# Side-chain edits to a helical minibinder against a Talaromyces barrel protein

The starting design is a 64-residue minibinder that lays its first two helices against a helical stretch of a stress-response A/B barrel domain-containing protein from Talaromyces.

Target sequence: MSVTHCLFLKFKPDSEVSREVKAKTYLDLLGLKENCRHPDTGKPYMLSIKGGMDNSVEEGGSKGMTHGFVMEFASVEDRNYYIHEDPHHLRLEDQIRAIMEDGVAVDFTPTIFYDWASKDDNGTKINGSKANGKK

Starting binder: MRRRVLEQMERLLSRWEELTPEERAEVRRLFREFEALGGRDDEEAQERLRRIREGLGEILKMFQ

This is the structural model for those sequences.
């Protein structure tokens, strides 16, 4: 199942963190698409990354976050490897934590809105064909 | 000169989705070289900064 990883960050102001460090961080984030690779195959596994500065118009909607990043993975396994093992992510996480004031992450699989929709029911997946056929 | 290089990097970041994979790799290579120089201000460092600026400028010209 695919996973969308959403990361919203409040970076420290320019008075505390230089423009150069911020530019480095943006480049490193965007570079994850090319640099994140499975160690066995050397193939990239991050399907996409998009990011930018908040330009929302709803008052208070951003909750003070300054930037957003959205990443796509083909599978839970790829997302788990990215989060827990990929050294490019691990080093970048340390770098980001040193220059951020706050952050929030939300991960989801498209179209899965309910906890019961993601579960294997005793090893059997709910199949719309089975439900429709009743056969 | 460091400020000029940083401004070029920032402009390329704002156009990141318009860059080819090869151009993105070159921007990242030039930025790594820029980082390796740190705050050095000797003659060799200034020449390397000039070459970095020229390399980034060539990529930026493709948007003219």
């Amino acid at each position: 199942m695919s996973v969308t990883h959403c990361l919203f960050l409040k970076f420290k102001p320019d008075s505390e963190v230089s423009r150069e460090v911020k530019a480095k961080t943006y480049l490193d984030l965007l570079g994850l698409k090319e640099n994140c690779r499975h160690p066995d195959t050397g193939k990239p596994y991050m399907l996409s990354i998009k990011g930018g500065m908040d330009n929302s118009v709803e008052e208070g909607g951003s909750k003070g976050m300054t930037h957003g990043f959205v990443m796509e993975f083909a599978s839970v396994e790829d997302r788990n490897y990215y989060i827990h093992e990929d050294p490019h992510h691990l080093r970048l996480e340390d770098q980001i934590r040193a220059i951020m004031e706050d952050g929030v992450a939300v991960d989801f699989t498209p179209t899965i809105f309910y906890d019961w929709a993601s579960k294997d029911d005793n090893g059997t997946k709910i199949n719309g064909s089975k439900a429709n056929g009743k056969k | 000169m460091r400020r000029r290089v940083l401004e070029q990097m920032e402009r390329l970041l704002s156009r990141w989705e318009e860059l080819t994979p090869e151009e993105r790799a070159e921007v990242r290579r030039l930025f790594r070289e820029f980082e390796a120089l740190g705050g050095r201000d000797d003659e060799e460092a200034q020449e390397r900064l000039r070459r970095i600026r020229e390399g980034l400028g060539e990529i930026l010209k493709m948007f003219q």

On binder helix 1, L6 rests on target R19 and E20, while L13 and W16 together cover target A23, Y26, L27 and L30. From helix 2, F31 lies against target K24 and L27. Binder R2, E10 and E35 form salt bridges with target E20, R19 and K24, respectively.

All structures and outcomes here are predictions, untested by experiment. Each mutant is compared with the parent, the best design up to that point.

## 1. Positions 10, 31 and 35

The binder edits are E to I at position 10, F to E at position 31 and E to I at position 35. The old glutamates pair with target R19 and K24, and F31 contacts target K24 and L27.

The mutant ranks far worse and cannot be placed reliably. Removing salt bridges and putting a charge beside a leucine could both contribute.

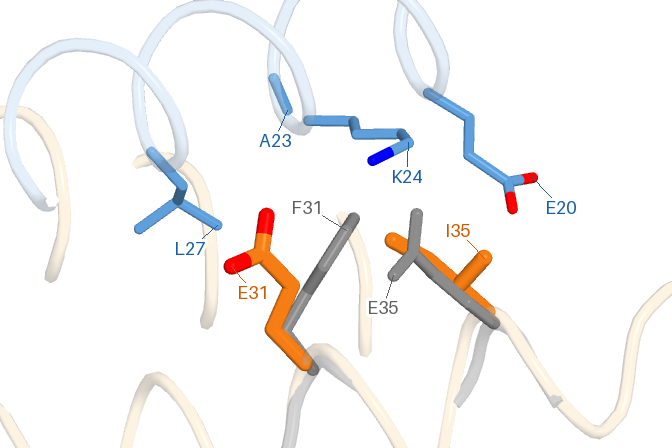
E35I and F31E overlaid on the parent's pose near target E20, A23, K24 and L27, with old side chains gray, new ones orange and target residues blue. Only one of the repeated predictions is pictured each time, with dashes for its possible hydrogen bonds; only those that persist from model to model count as bonds in the text.

## 2. Positions 7 and 31

Binder E7 grazes target R19, and F31 lies on target K24 and L27. The edits are E to M at position 7 and F to L at position 31.

The pair is predicted to be deleterious. With no dependable pose, the contacts cannot show which edit is responsible.

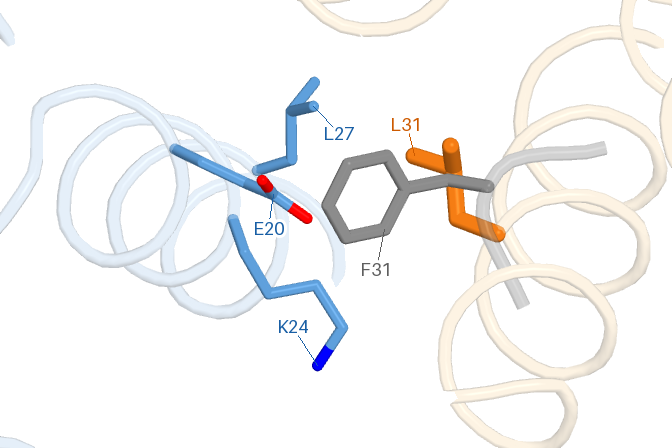
F31L beside target E20, K24 and L27.

## 3. Positions 6 and 16

This mutant combines L to R at position 6 with W to Y at position 16. Binder L6 sits on target R19 and E20, and W16 on target L27 and L30.

It is computed to be strongly unfavorable, with an uncertain pose. The arginine may be repelled by target R19, or the smaller ring may cover the leucines less well.

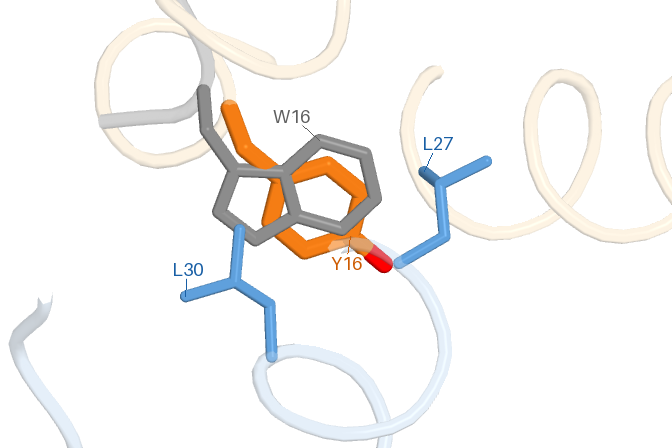
W16Y overlaid on the parent's pose, with target L27 and L30.

## 4. Positions 17 and 31

The edits are E to D at position 17, which brushes target K50, and F to Y at position 31, which contacts target K24 and L27.

The modelled interaction gets weaker. Binder D17 has no lasting contact, while Y31 keeps the packing and hydrogen-bonds to the backbone of target E20. That bond may not repay the cost of taking a hydroxyl out of water, though D17 could also be responsible.

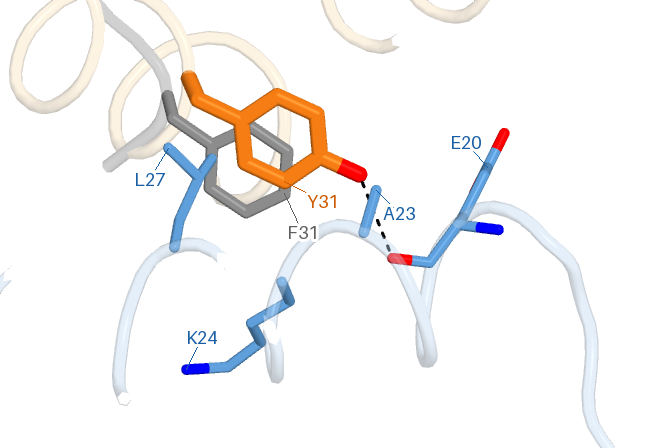
F31Y among target E20, A23, K24 and L27.

## 5. Positions 13 and 28

Binder L13 touches target A23, Y26 and L27, and R28 leans on target G31. The edits are L to I at position 13 and R to Q at position 28.

The mutant ranks better and becomes the parent. Binder I13 stays on target A23 and L27, Q28 hydrogen-bonds to target N35, and binder R24 gains a salt bridge with target E34. These polar contacts may help, but neither edit is isolated.

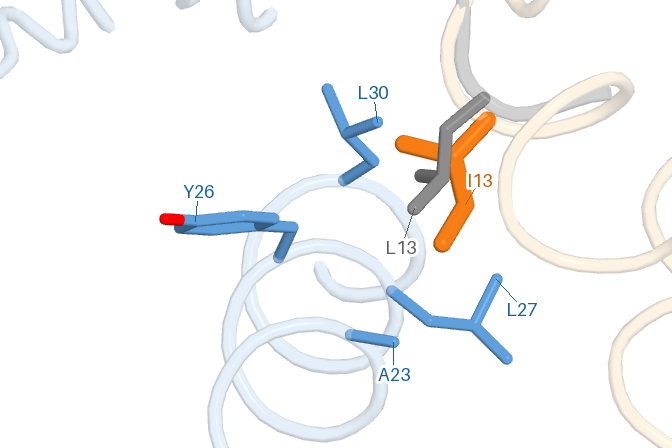
L13I facing target A23, Y26, L27 and L30.

## 6. Position 7

The single edit, E to R at position 7, reverses a binder charge that only skims target R19.

It is predicted to be neutral, so the parent stands. Binder R7 is just as marginal, and binder R3 no longer sits close to target R19, possibly offsetting any added repulsion.

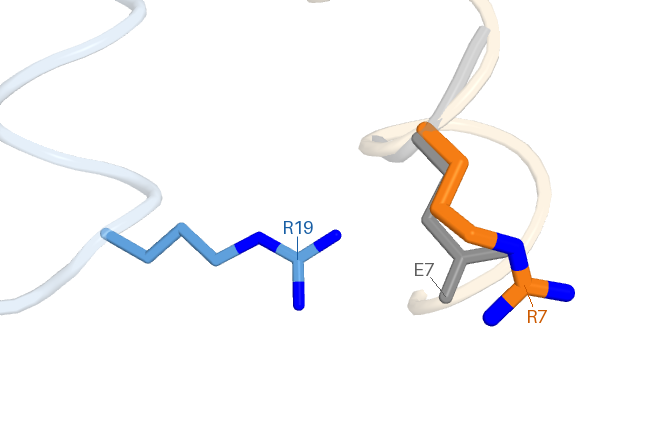
E7R near target R19.

## 7. Positions 31 and 34

The edits are F to L at position 31 and F to L at position 34. The first ring lies on target K24 and L27, the second on target E20.

The mutant ranks about level and is not kept. Binder L31 holds the same partners, while L34 loses touch. Binder M9 now meets target A23 and L27, and Q28 hydrogen-bonds to that leucine's backbone, which may compensate. Neither ring appears essential in this parent.

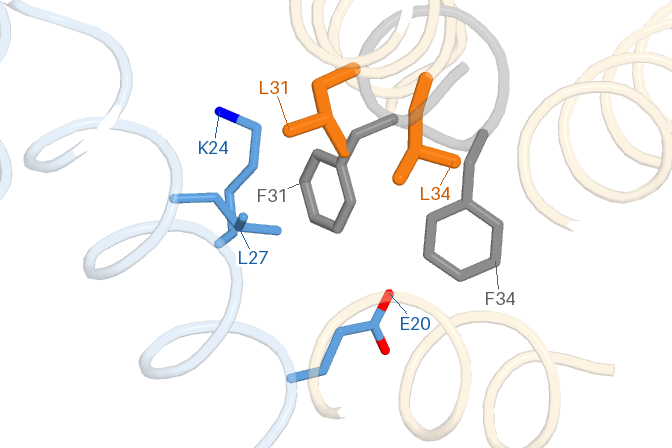
F31L and F34L, with target E20, K24 and L27.

## 8. Positions 24 and 27

Binder R24 pairs with target E34, and binder V27 lightly touches target L27. The edits are R to N at position 24 and V to F at position 27.

The modelled interaction gets much weaker, and no reliable pose emerges. A bulky ring may crowd the interface, and asparagine cannot form the salt bridge.

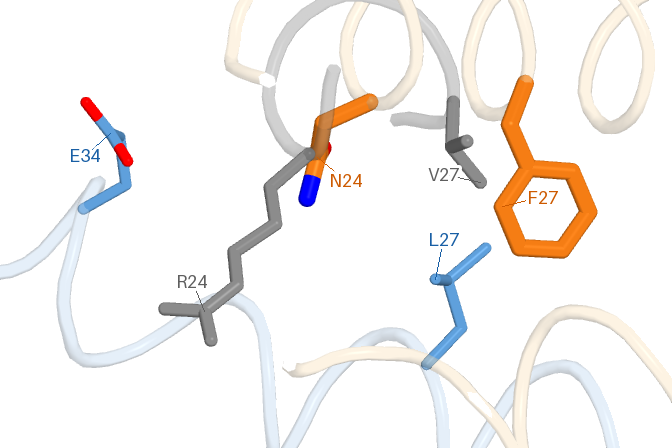
V27F and R24N, with target L27 and E34.

## 9. Positions 7 and 16

The edits are E to D at position 7, on the fringe of target R19, and W to M at position 16, over target L27 and L30.

The combination is computed to be favorable and is carried forward. Binder D7 forms a salt bridge with target R19, and M16 still covers both leucines. Binder Q28 and F31 gain packing on target L27 and A23, respectively. The shorter acid may present its charge better.

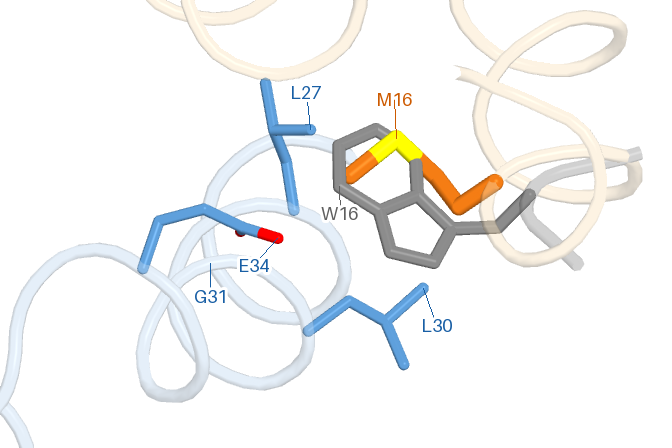
W16M beside target L27, L30, G31 and E34.

## 10. Position 13

Binder I13 rests on target A23 and L27, and the edit is I to T at position 13.

It is predicted to be strongly deleterious, leaving the pose unresolved. Threonine is branched like isoleucine but smaller and polar, so this patch probably needs the hydrophobic bulk that leucine or isoleucine supplies.

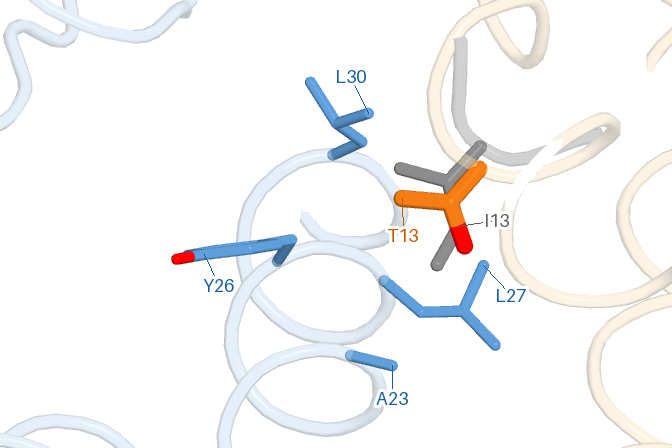
I13T overlaid on the parent's pose, with target A23, Y26, L27 and L30.

## 11. Position 6

Here L to R at position 6 is made alone, replacing the binder leucine that lies across target R19 and E20.

The mutant ranks much worse and has no trustworthy pose. Although both target residues are charged, leucine probably nestles against their nonpolar stems, whereas arginine brings a positive charge beside R19.

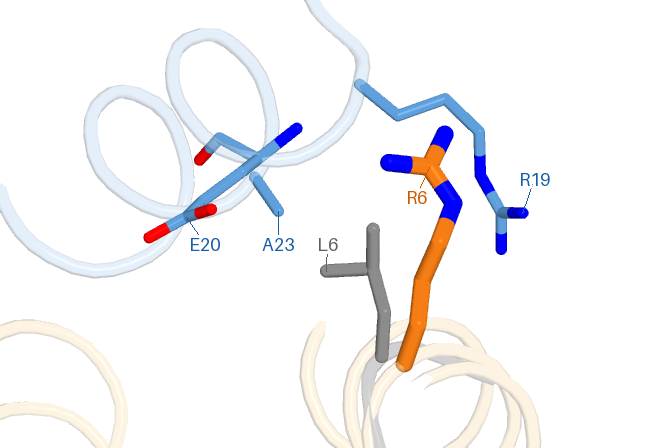
L6R overlaid on the parent's pose, with target R19, E20 and A23.

## 12. Position 16

The edit M to W at position 16 restores the binder's original residue over target L27 and L30.

The modelled interaction is essentially unchanged, and the parent keeps methionine. W16 covers the same leucines, and binder Q28 hydrogen-bonds to the backbone of target L27. Binder R24 leaves target E34, and V27 loses its packing on target L27. This tie suggests that D7 drove the gain in mutant 9.

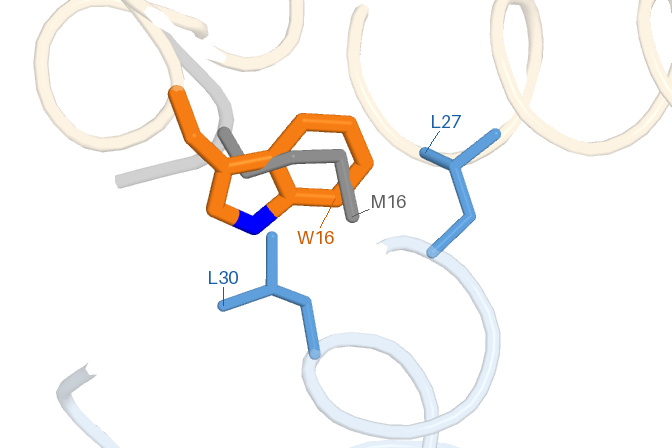
M16W over target L27 and L30.

## 13. Positions 6 and 31

The edits are L to R at position 6 and F to Y at position 31. Binder L6 contacts target R19 and E20, while F31 now spans target E20, A23, K24 and L27.

The result is computed to be highly unfavorable, with no secure placement. The arginine alone causes a large drop, so little can be learned about the tyrosine.

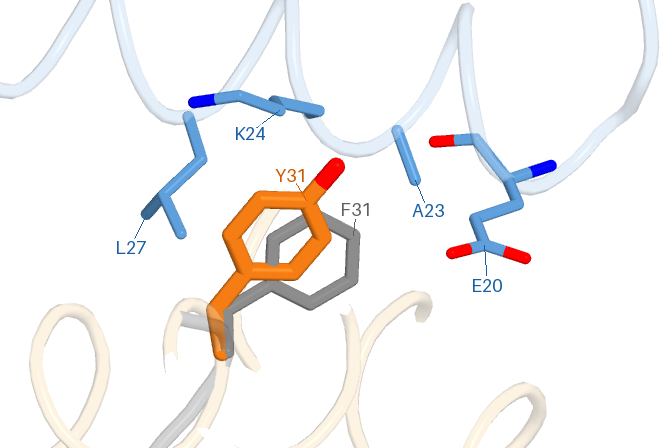
F31Y overlaid on the parent's pose, with target E20, A23, K24 and L27.

## 14. Position 62

The edit is M to K at position 62, on binder helix 3, where methionine has no persistent target contact.

It is predicted to be beneficial and is kept. K62 also stays clear of the target, so contacts do not explain the gain. Lysine may simply suit the binder's surface better.

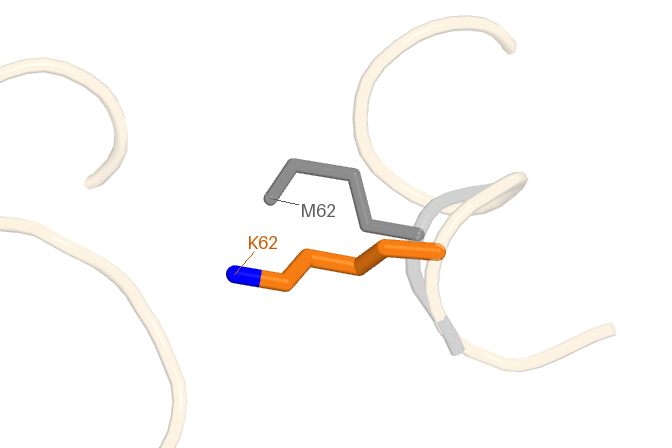
M62K, with no target residue close enough to be drawn.

## 15. Positions 9, 15 and 16

The edits are M to I at position 9, R to H at position 15 and M to W at position 16. Of the old binder residues, only M16 steadily touches the target, at L27 and L30.

The mutant ranks better and replaces the parent. Binder I9 grazes target A23 and L27, H15 makes no lasting contact, and I13 reaches target Y26. The contacts of binder W16, R24, V27 and Q28 change as in mutant 12. Tryptophan alone was neutral there, so I9 or H15 probably contributes, perhaps through better packing around I13.

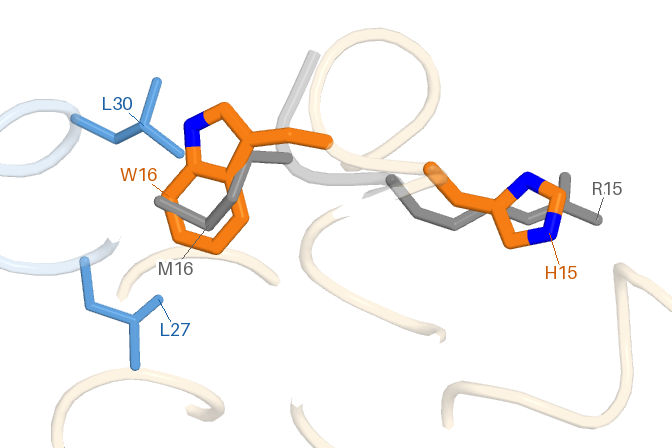
M16W and R15H, with target L27 and L30.

## 16. Positions 6 and 10

Binder L6 lies on target R19 and E20, and E10 pairs with R19. The edits are L to D at position 6 and E to D at position 10.

The modelled interaction gets far weaker. Binder D10 retains the salt bridge, but D6 presses a negative charge against target E20, the likelier cause. Binder Q28 and F34 also lose their packing on target L27 and E20, respectively.

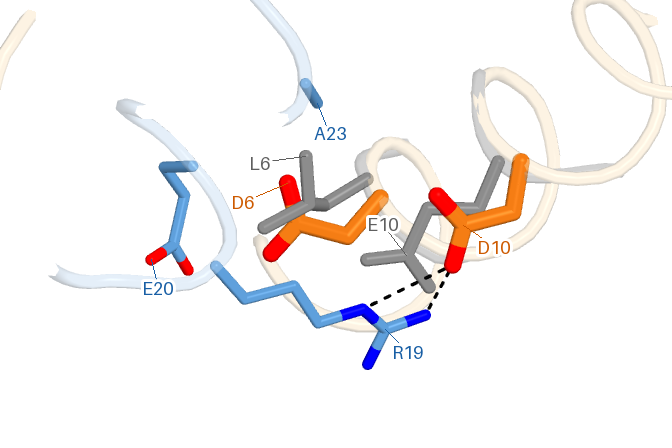
L6D and D10 from the E10D edit, near target R19, E20 and A23.

## The resulting design

Mutant 15 is the best overall, ranking far above the start with a confidently predicted interface. It carries binder D7, I9, I13, H15, Q28 and K62, with W16 restored.

Final binder: MRRRVLDQIERLISHWEELTPEERAEVQRLFREFEALGGRDDEEAQERLRRIREGLGEILKKFQ

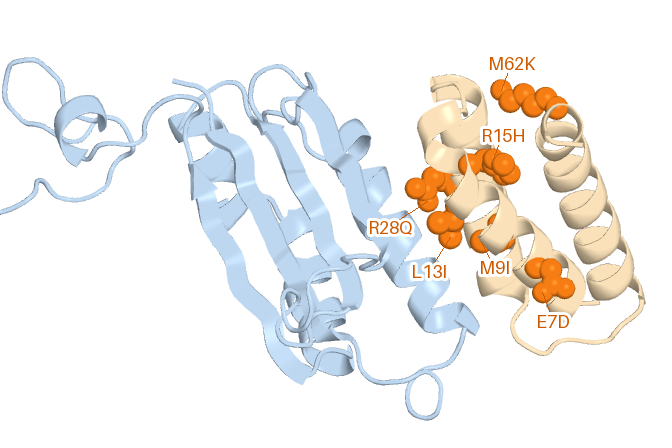
The final complex, with the target pale blue, the binder pale orange and side chains that differ from the start as orange spheres.

## What this target wants

The predictions favor hydrophobic cover along target A23, Y26, L27 and L30: isoleucine or leucine at binder position 13, tryptophan or methionine at 16, and phenylalanine at 31, where leucine is tolerated in one setting. They also favor leucine at binder position 6, across target R19 and E20.

Around this core, the favored design matches charges, with binder D7 and E10 facing target R19, R2 facing target E20, and E35 facing target K24. The salt bridge to target E34 appears dispensable.

The predictions argue most clearly against a charge at binder position 6 or a small polar residue at 13. Glutamate or tyrosine at 31 and phenylalanine at 27 also warrant caution, although each appears only alongside other edits.